Student: The target is a DUF6262 family protein from Actinomycetes: MTTTPTATRTAAALNARRSGIEKMLDRIREALRQMRRERAKITVAAVARRADVSRTFLYQNPTARQLVEDAATATSGQRVRDQAE

The starting antibody Fv, numbered sequentially along each chain (H: heavy, L: light; target residues unprefixed), is: VH: DVQLQESGPSLVKPSQTLSLTCSVTGDSDLGEMSSWIRKFPGNRLEYMGYVLDDGSPGYNPSLKSRISITRDTSKNQYYLDLNSVTTEDTATYYCANGSLEYWGQGTLVTVSA VL: DIVLTQSPATLSVTPGNSVSLSCRASQSVDNFLHWYQQKSHESPRLLIKAVSKLQSGIPSRFSGSGSGTDFTLSINSVETEDFGMYFCQQSYTLLYTFGGGTKLEIK

Tutor: All structures and outcomes here are predictions, not measurements.

Student: In CDR-H1, H:Asp29 salt-bridges Lys41, while H:Glu32 salt-bridges Arg55 and contacts Thr43, Val44 and Tyr59. Is H:Asp29→Ser with H:Glu32→Trp an upgrade?

Tutor: Yes, a predicted upgrade, and it becomes the working design. Both bridges go, but H:Trp32 lies against Val44, Tyr59 and Arg65 and hydrogen-bonds to Glu69. Its broad ring may outweigh the lost charge pairs, though neither substitution is tested alone.

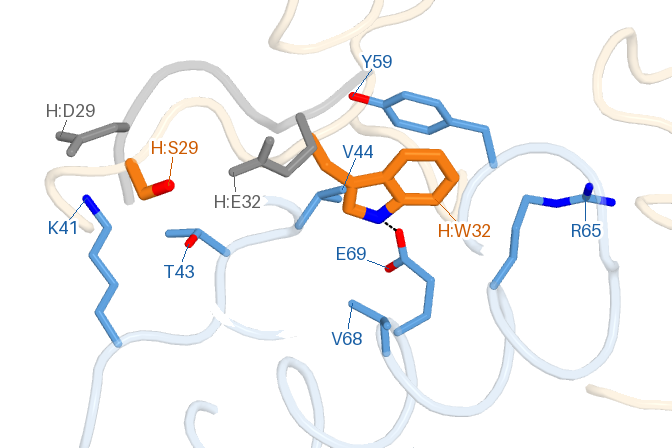
H:Glu32→Trp and H:Asp29→Ser near Lys41, Val44, Tyr59, Arg65 and Glu69, with old side chains gray, new ones orange and target residues blue. The close-ups each come from a single predicted structure, whose polar contacts are dashed; the discussion ignores those that don't recur across predictions.

Student: H:Ser29 grazes Lys41, H:Glu101 grazes Thr73, and L:Leu94 rests on Arg65. Would H:Ser29→Trp, H:Glu101→His and L:Leu94→Trp be preferred?

Tutor: Yes, this mutant is predicted to bind better and becomes the working design. The new residues make little contact, but the pose shifts. H:Met33 reaches Arg65, and H:Asp53 trades Arg55 and Tyr59 for Thr43 and the Val44 backbone. The benefit may be indirect.

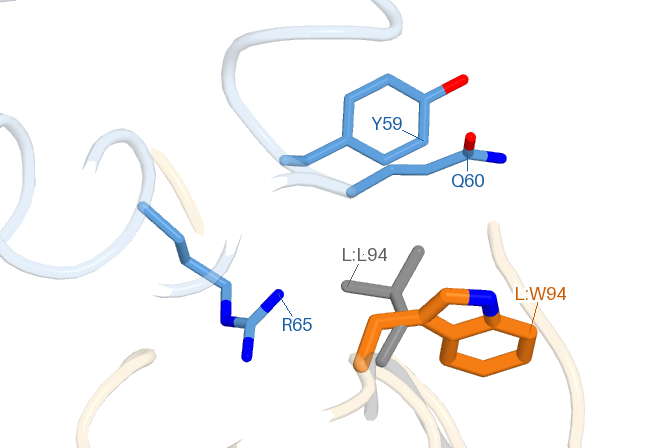
L:Leu94→Trp with Tyr59, Gln60 and Arg65.

Student: H:Tyr50 meets Tyr59, while L:Thr93 and L:Tyr96 hydrogen-bond to Arg65. Do H:Tyr50→Val, L:Thr93→Gln and L:Tyr96→Asp favour binding?

Tutor: They disfavour predicted binding. L:Asp96 salt-bridges Arg65 and H:Val50 keeps Tyr59, but L:Ser91 and L:Gln93 lose their backbone hydrogen bonds with Arg65. A charge pair may not replace that network.

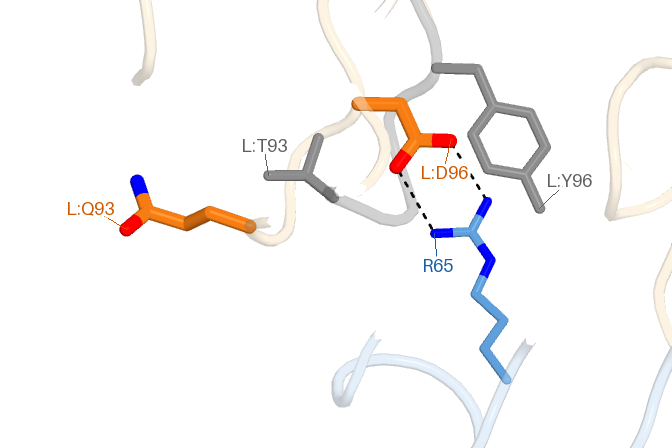
L:Tyr96→Asp and L:Thr93→Gln with Arg65.

Student: H:Ser28 brushes Ser76, H:Tyr50 meets Tyr59, and L:Tyr96 bonds to Arg65. Are H:Ser28→Thr, H:Tyr50→Glu and L:Tyr96→Leu an upgrade?

Tutor: No, a large predicted downgrade, with no reliable pose. Possibly glutamate suits the Tyr59 ring poorly, and leucine lacks the hydroxyl for Arg65.

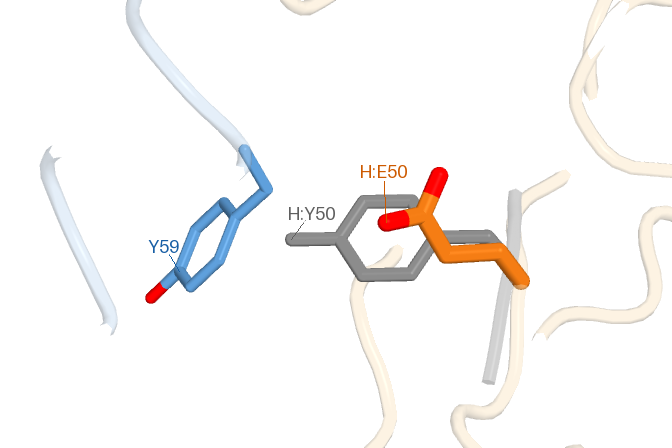
H:Tyr50→Glu with Tyr59, laid onto the earlier design's pose.

Student: H:Leu52 sits against Val44 and Tyr59, and H:Ser99 against Glu69. Would H:Leu52→Glu with H:Ser99→Arg be preferred?

Tutor: No, the working design is expected to bind far better. The mutant's placement is uncertain, but charge on a hydrophobic patch and crowding near Glu69 are plausible costs.

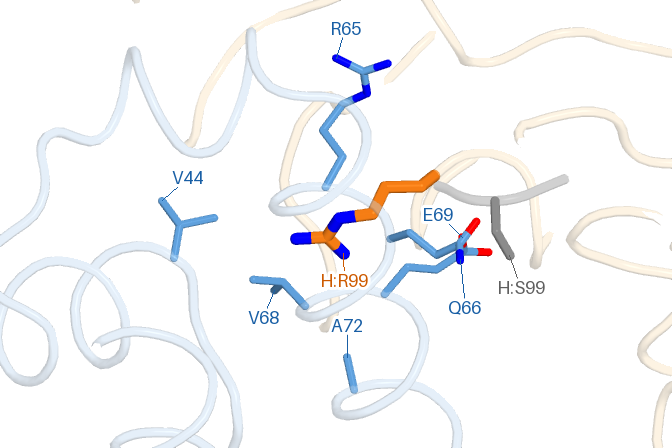
H:Ser99→Arg with Arg65, Val68 and Glu69.

Student: H:Trp32 touches Val44, Tyr59, Arg65, Val68 and Glu69, while H:Tyr102 skims Thr73. How do H:Trp32→Arg and H:Tyr102→Ser affect binding?

Tutor: They strongly disfavour it in the prediction, and no trustworthy pose emerges. Flexible, charged arginine probably cannot replace the ring's broad packing.

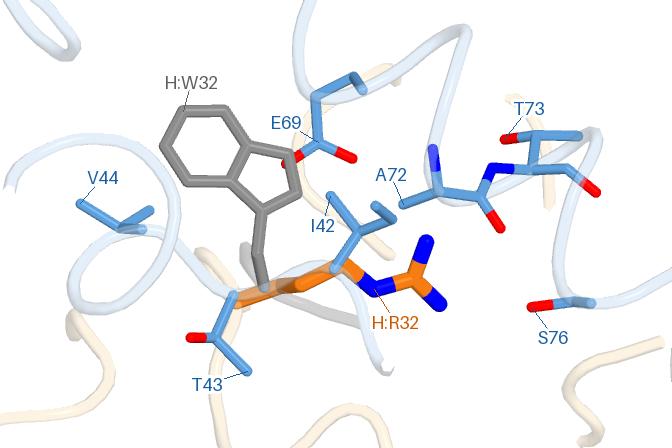
H:Trp32→Arg with Val44, Glu69 and Ala72.

Student: H:Trp29 hardly reaches Lys41, and L:Ser56 has no lasting contact. Is H:Trp29→Tyr with L:Ser56→His an upgrade?

Tutor: No, more of a predicted sidegrade, so the working design stays. H:Tyr29 finds Arg79, while L:His56 remains unengaged. Both positions seem peripheral.

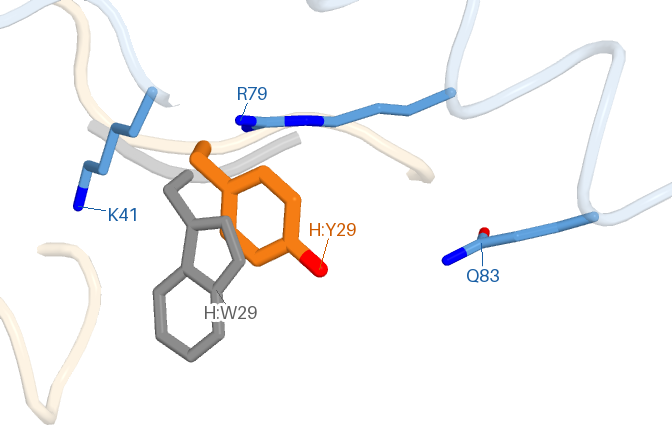
H:Trp29→Tyr with Lys41, Arg79 and Gln83.

Student: In CDR-H2, H:Asp53 contacts Thr43 and Val44, H:Asp54 salt-bridges Arg55, and H:Ser56 has no regular partner. Would H:Asp53→Pro, H:Asp54→Ser and H:Ser56→Gly be preferred?

Tutor: No, predicted binding is far worse, without a dependable pose. Removing both carboxylates probably sacrifices the Val44 hydrogen bond and the Arg55 bridge, and proline and glycine may reshape the loop.

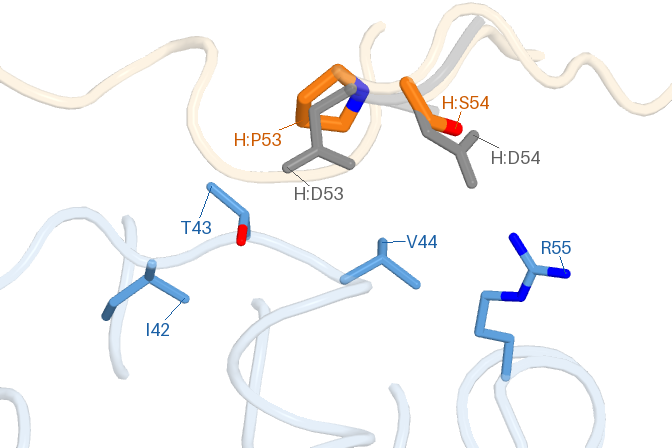
H:Asp53→Pro and H:Asp54→Ser with Thr43, Val44 and Arg55.

Student: L:Phe32 covers Pro62 and Thr63, L:Tyr92 meets Pro62, and L:Leu54 lacks a stable contact. Do L:Phe32→Trp, L:Leu54→Met and L:Tyr92→Arg favour or disfavour binding?

Tutor: Neither, as modelled, so they are not kept. L:Trp32 adds Gln66, but L:Arg92 only grazes the target and L:Thr93 loses its Arg65 bond. Gains and losses may cancel.

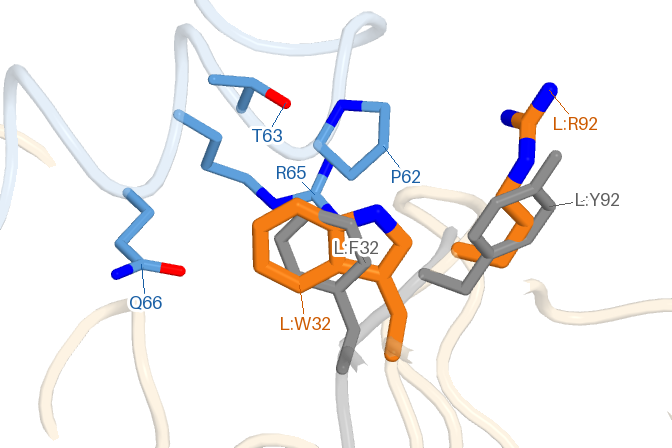
L:Phe32→Trp and L:Tyr92→Arg with Pro62, Thr63, Arg65 and Gln66.

Student: H:Ser99 in CDR-H3 rests on Glu69, and L:Tyr92 on Pro62. Is H:Ser99→Trp with L:Tyr92→Phe an upgrade?

Tutor: No, a computed downgrade. H:Trp99 reaches Arg65, Val68 and Glu69, but the pose moves. L:Phe92 only skims Pro62, and H:Trp32 loses Tyr59, Arg65 and its Glu69 hydrogen bond. The two tryptophans may compete for one surface.

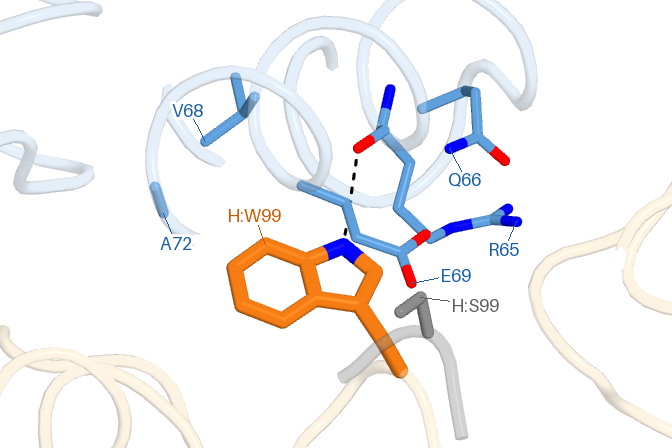
H:Ser99→Trp with Arg65, Val68 and Glu69.

Student: L:Phe32 covers Pro62 and Thr63, while H:Ser56 and L:Leu54 are unengaged. Would H:Ser56→His, L:Phe32→Glu and L:Leu54→Lys be preferred?

Tutor: No, the working design is predicted to bind far better. H:His56 gains Tyr59, but L:Glu32 loses Thr63, the L:Lys49 salt bridge to Asp70 breaks, and CDR-L3 loses contacts with Pro62 and Arg65. A carboxylate probably replaces the aromatic face poorly.

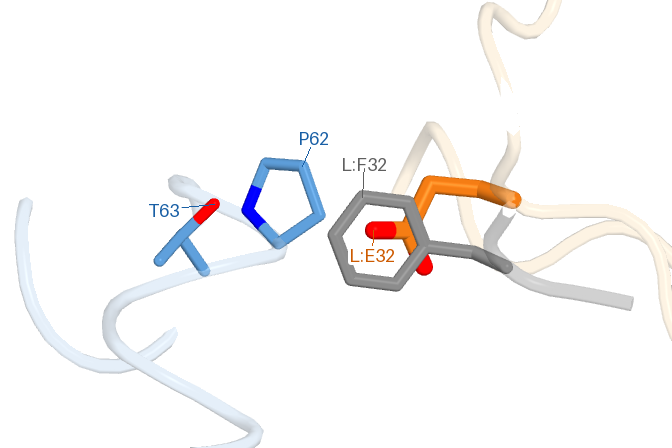
L:Phe32→Glu with Pro62 and Thr63.

Student: L:Trp94 brushes Tyr59, Gln60 and Arg65, while L:Lys53 and L:Gln55 hold no firm contact. Do L:Lys53→Thr, L:Gln55→Met and L:Trp94→Leu favour binding?

Tutor: They disfavour modelled binding. The restored leucine meets Arg65, but the pose shifts, costing the H:Trp32 bond to Glu69 and the H:Met33 contact with Arg65. This partly reverses the second mutant, suggesting that L:Trp94 helps set the orientation.

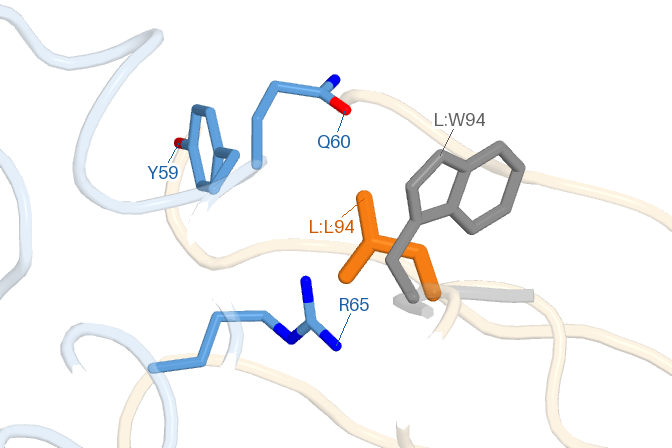
L:Trp94→Leu with Tyr59, Gln60 and Arg65.

Student: H:Trp32 occupies its patch between Val44 and Glu69, L:Tyr92 meets Pro62, and L:Thr93 bonds to Arg65. Are H:Trp32→Tyr, L:Tyr92→Asn and L:Thr93→Tyr an upgrade?

Tutor: No, a large predicted downgrade. H:Tyr32 lacks Tyr59, Arg65 and the Glu69 hydrogen bond, and both new light-chain residues make only glancing contact. The smaller ring may span too little, though all three could contribute.

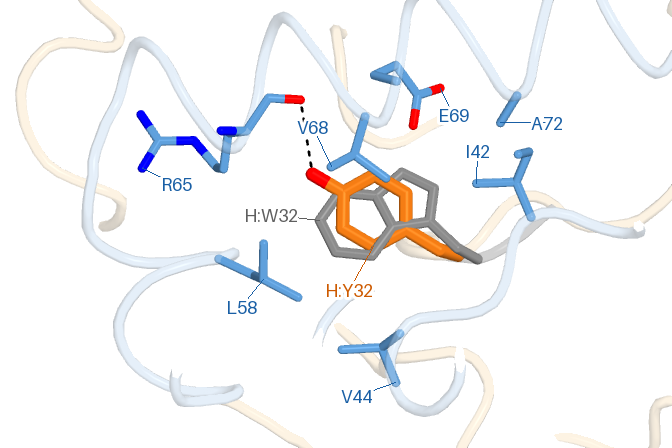
H:Trp32→Tyr with Val44, Arg65, Val68 and Glu69.

Student: H:Asp53 touches Thr43 and bonds to the Val44 backbone, while H:His101 has no settled partner. Would H:Asp53→Gln with H:His101→Ser be preferred?

Tutor: No, computed binding is far worse. H:Gln53 bonds to the Ile42 backbone instead, H:Trp32 loses Arg65 and its Glu69 bond, and H:Ser99 leaves Glu69. The longer side chain may misalign the interface, or H:His101 may matter indirectly.

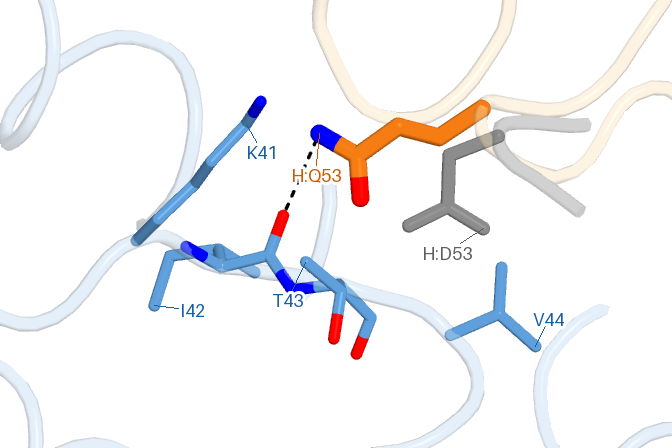
H:Asp53→Gln with Ile42, Thr43 and Val44.

Student: H:Leu52 contacts Val44 and Tyr59, and H:Ser99 contacts Glu69. How do H:Leu52→Phe and H:Ser99→Ala affect binding?

Tutor: They are predicted to disfavour it. Both keep their partners and H:Ala99 adds a backbone hydrogen bond with Glu69, but H:Trp32 loses Tyr59. Phenylalanine may crowd the shared patch.

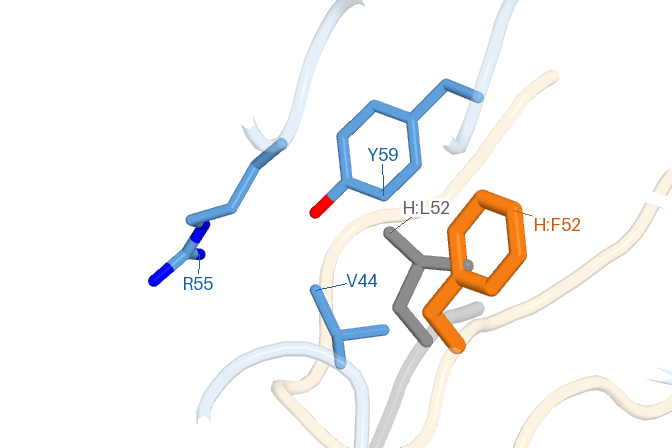
H:Leu52→Phe with Val44, Arg55 and Tyr59.

Student: L:Tyr92 meets Pro62, and L:Thr93 has a backbone hydrogen bond with Arg65. Is L:Tyr92→Phe with L:Thr93→Ser an upgrade?

Tutor: No, a predicted sidegrade, and it is not kept. L:Phe92 retains Pro62, while L:Ser93 only brushes Arg65. The tyrosine hydroxyl and that single bond appear dispensable.

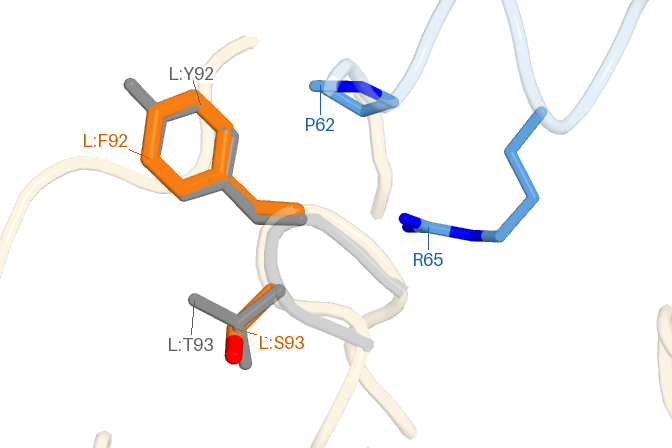
L:Tyr92→Phe and L:Thr93→Ser with Pro62 and Arg65.

Student: Which design is best overall?

Tutor: The second mutant, predicted to bind far better than the start. It carries H:Asp29→Trp, H:Glu32→Trp, H:Glu101→His and L:Leu94→Trp: VH: DVQLQESGPSLVKPSQTLSLTCSVTGDSWLGWMSSWIRKFPGNRLEYMGYVLDDGSPGYNPSLKSRISITRDTSKNQYYLDLNSVTTEDTATYYCANGSLHYWGQGTLVTVSA VL: DIVLTQSPATLSVTPGNSVSLSCRASQSVDNFLHWYQQKSHESPRLLIKAVSKLQSGIPSRFSGSGSGTDFTLSINSVETEDFGMYFCQQSYTWLYTFGGGTKLEIK

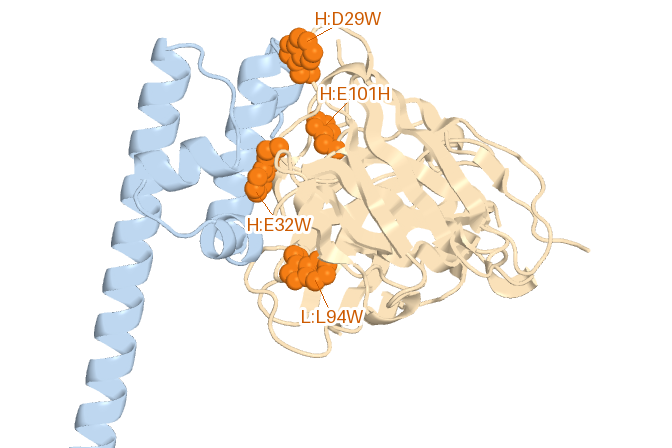
The final complex, target pale blue and binder pale orange, with side chains that differ from the start as orange spheres.

Student: What does this target want from a binder?

Tutor: The substitutions come in groups, so individual preferences are inferences. The predictions favour tryptophan at H:32, spanning Val44, Tyr59, Arg65 and Val68 while hydrogen-bonding to Glu69. Around it, they favour aromatic H:Tyr50, medium-sized hydrophobic H:Leu52 and small H:Ser99, with short, acidic H:Asp53 and H:Asp54 for the Val44 backbone and Arg55.

On the light chain, they favour an aromatic at L:32 over Pro62 and Thr63, L:Lys49 opposite Asp70, hydrogen bonds to Arg65 from L:Ser91 and L:Tyr96, and probably bulk at L:94. H:29 and L:92 tolerate some variety. The predictions argue against putting charges in place of the main packing residues, or adding bulk that displaces H:Trp32, even when it brings new contacts.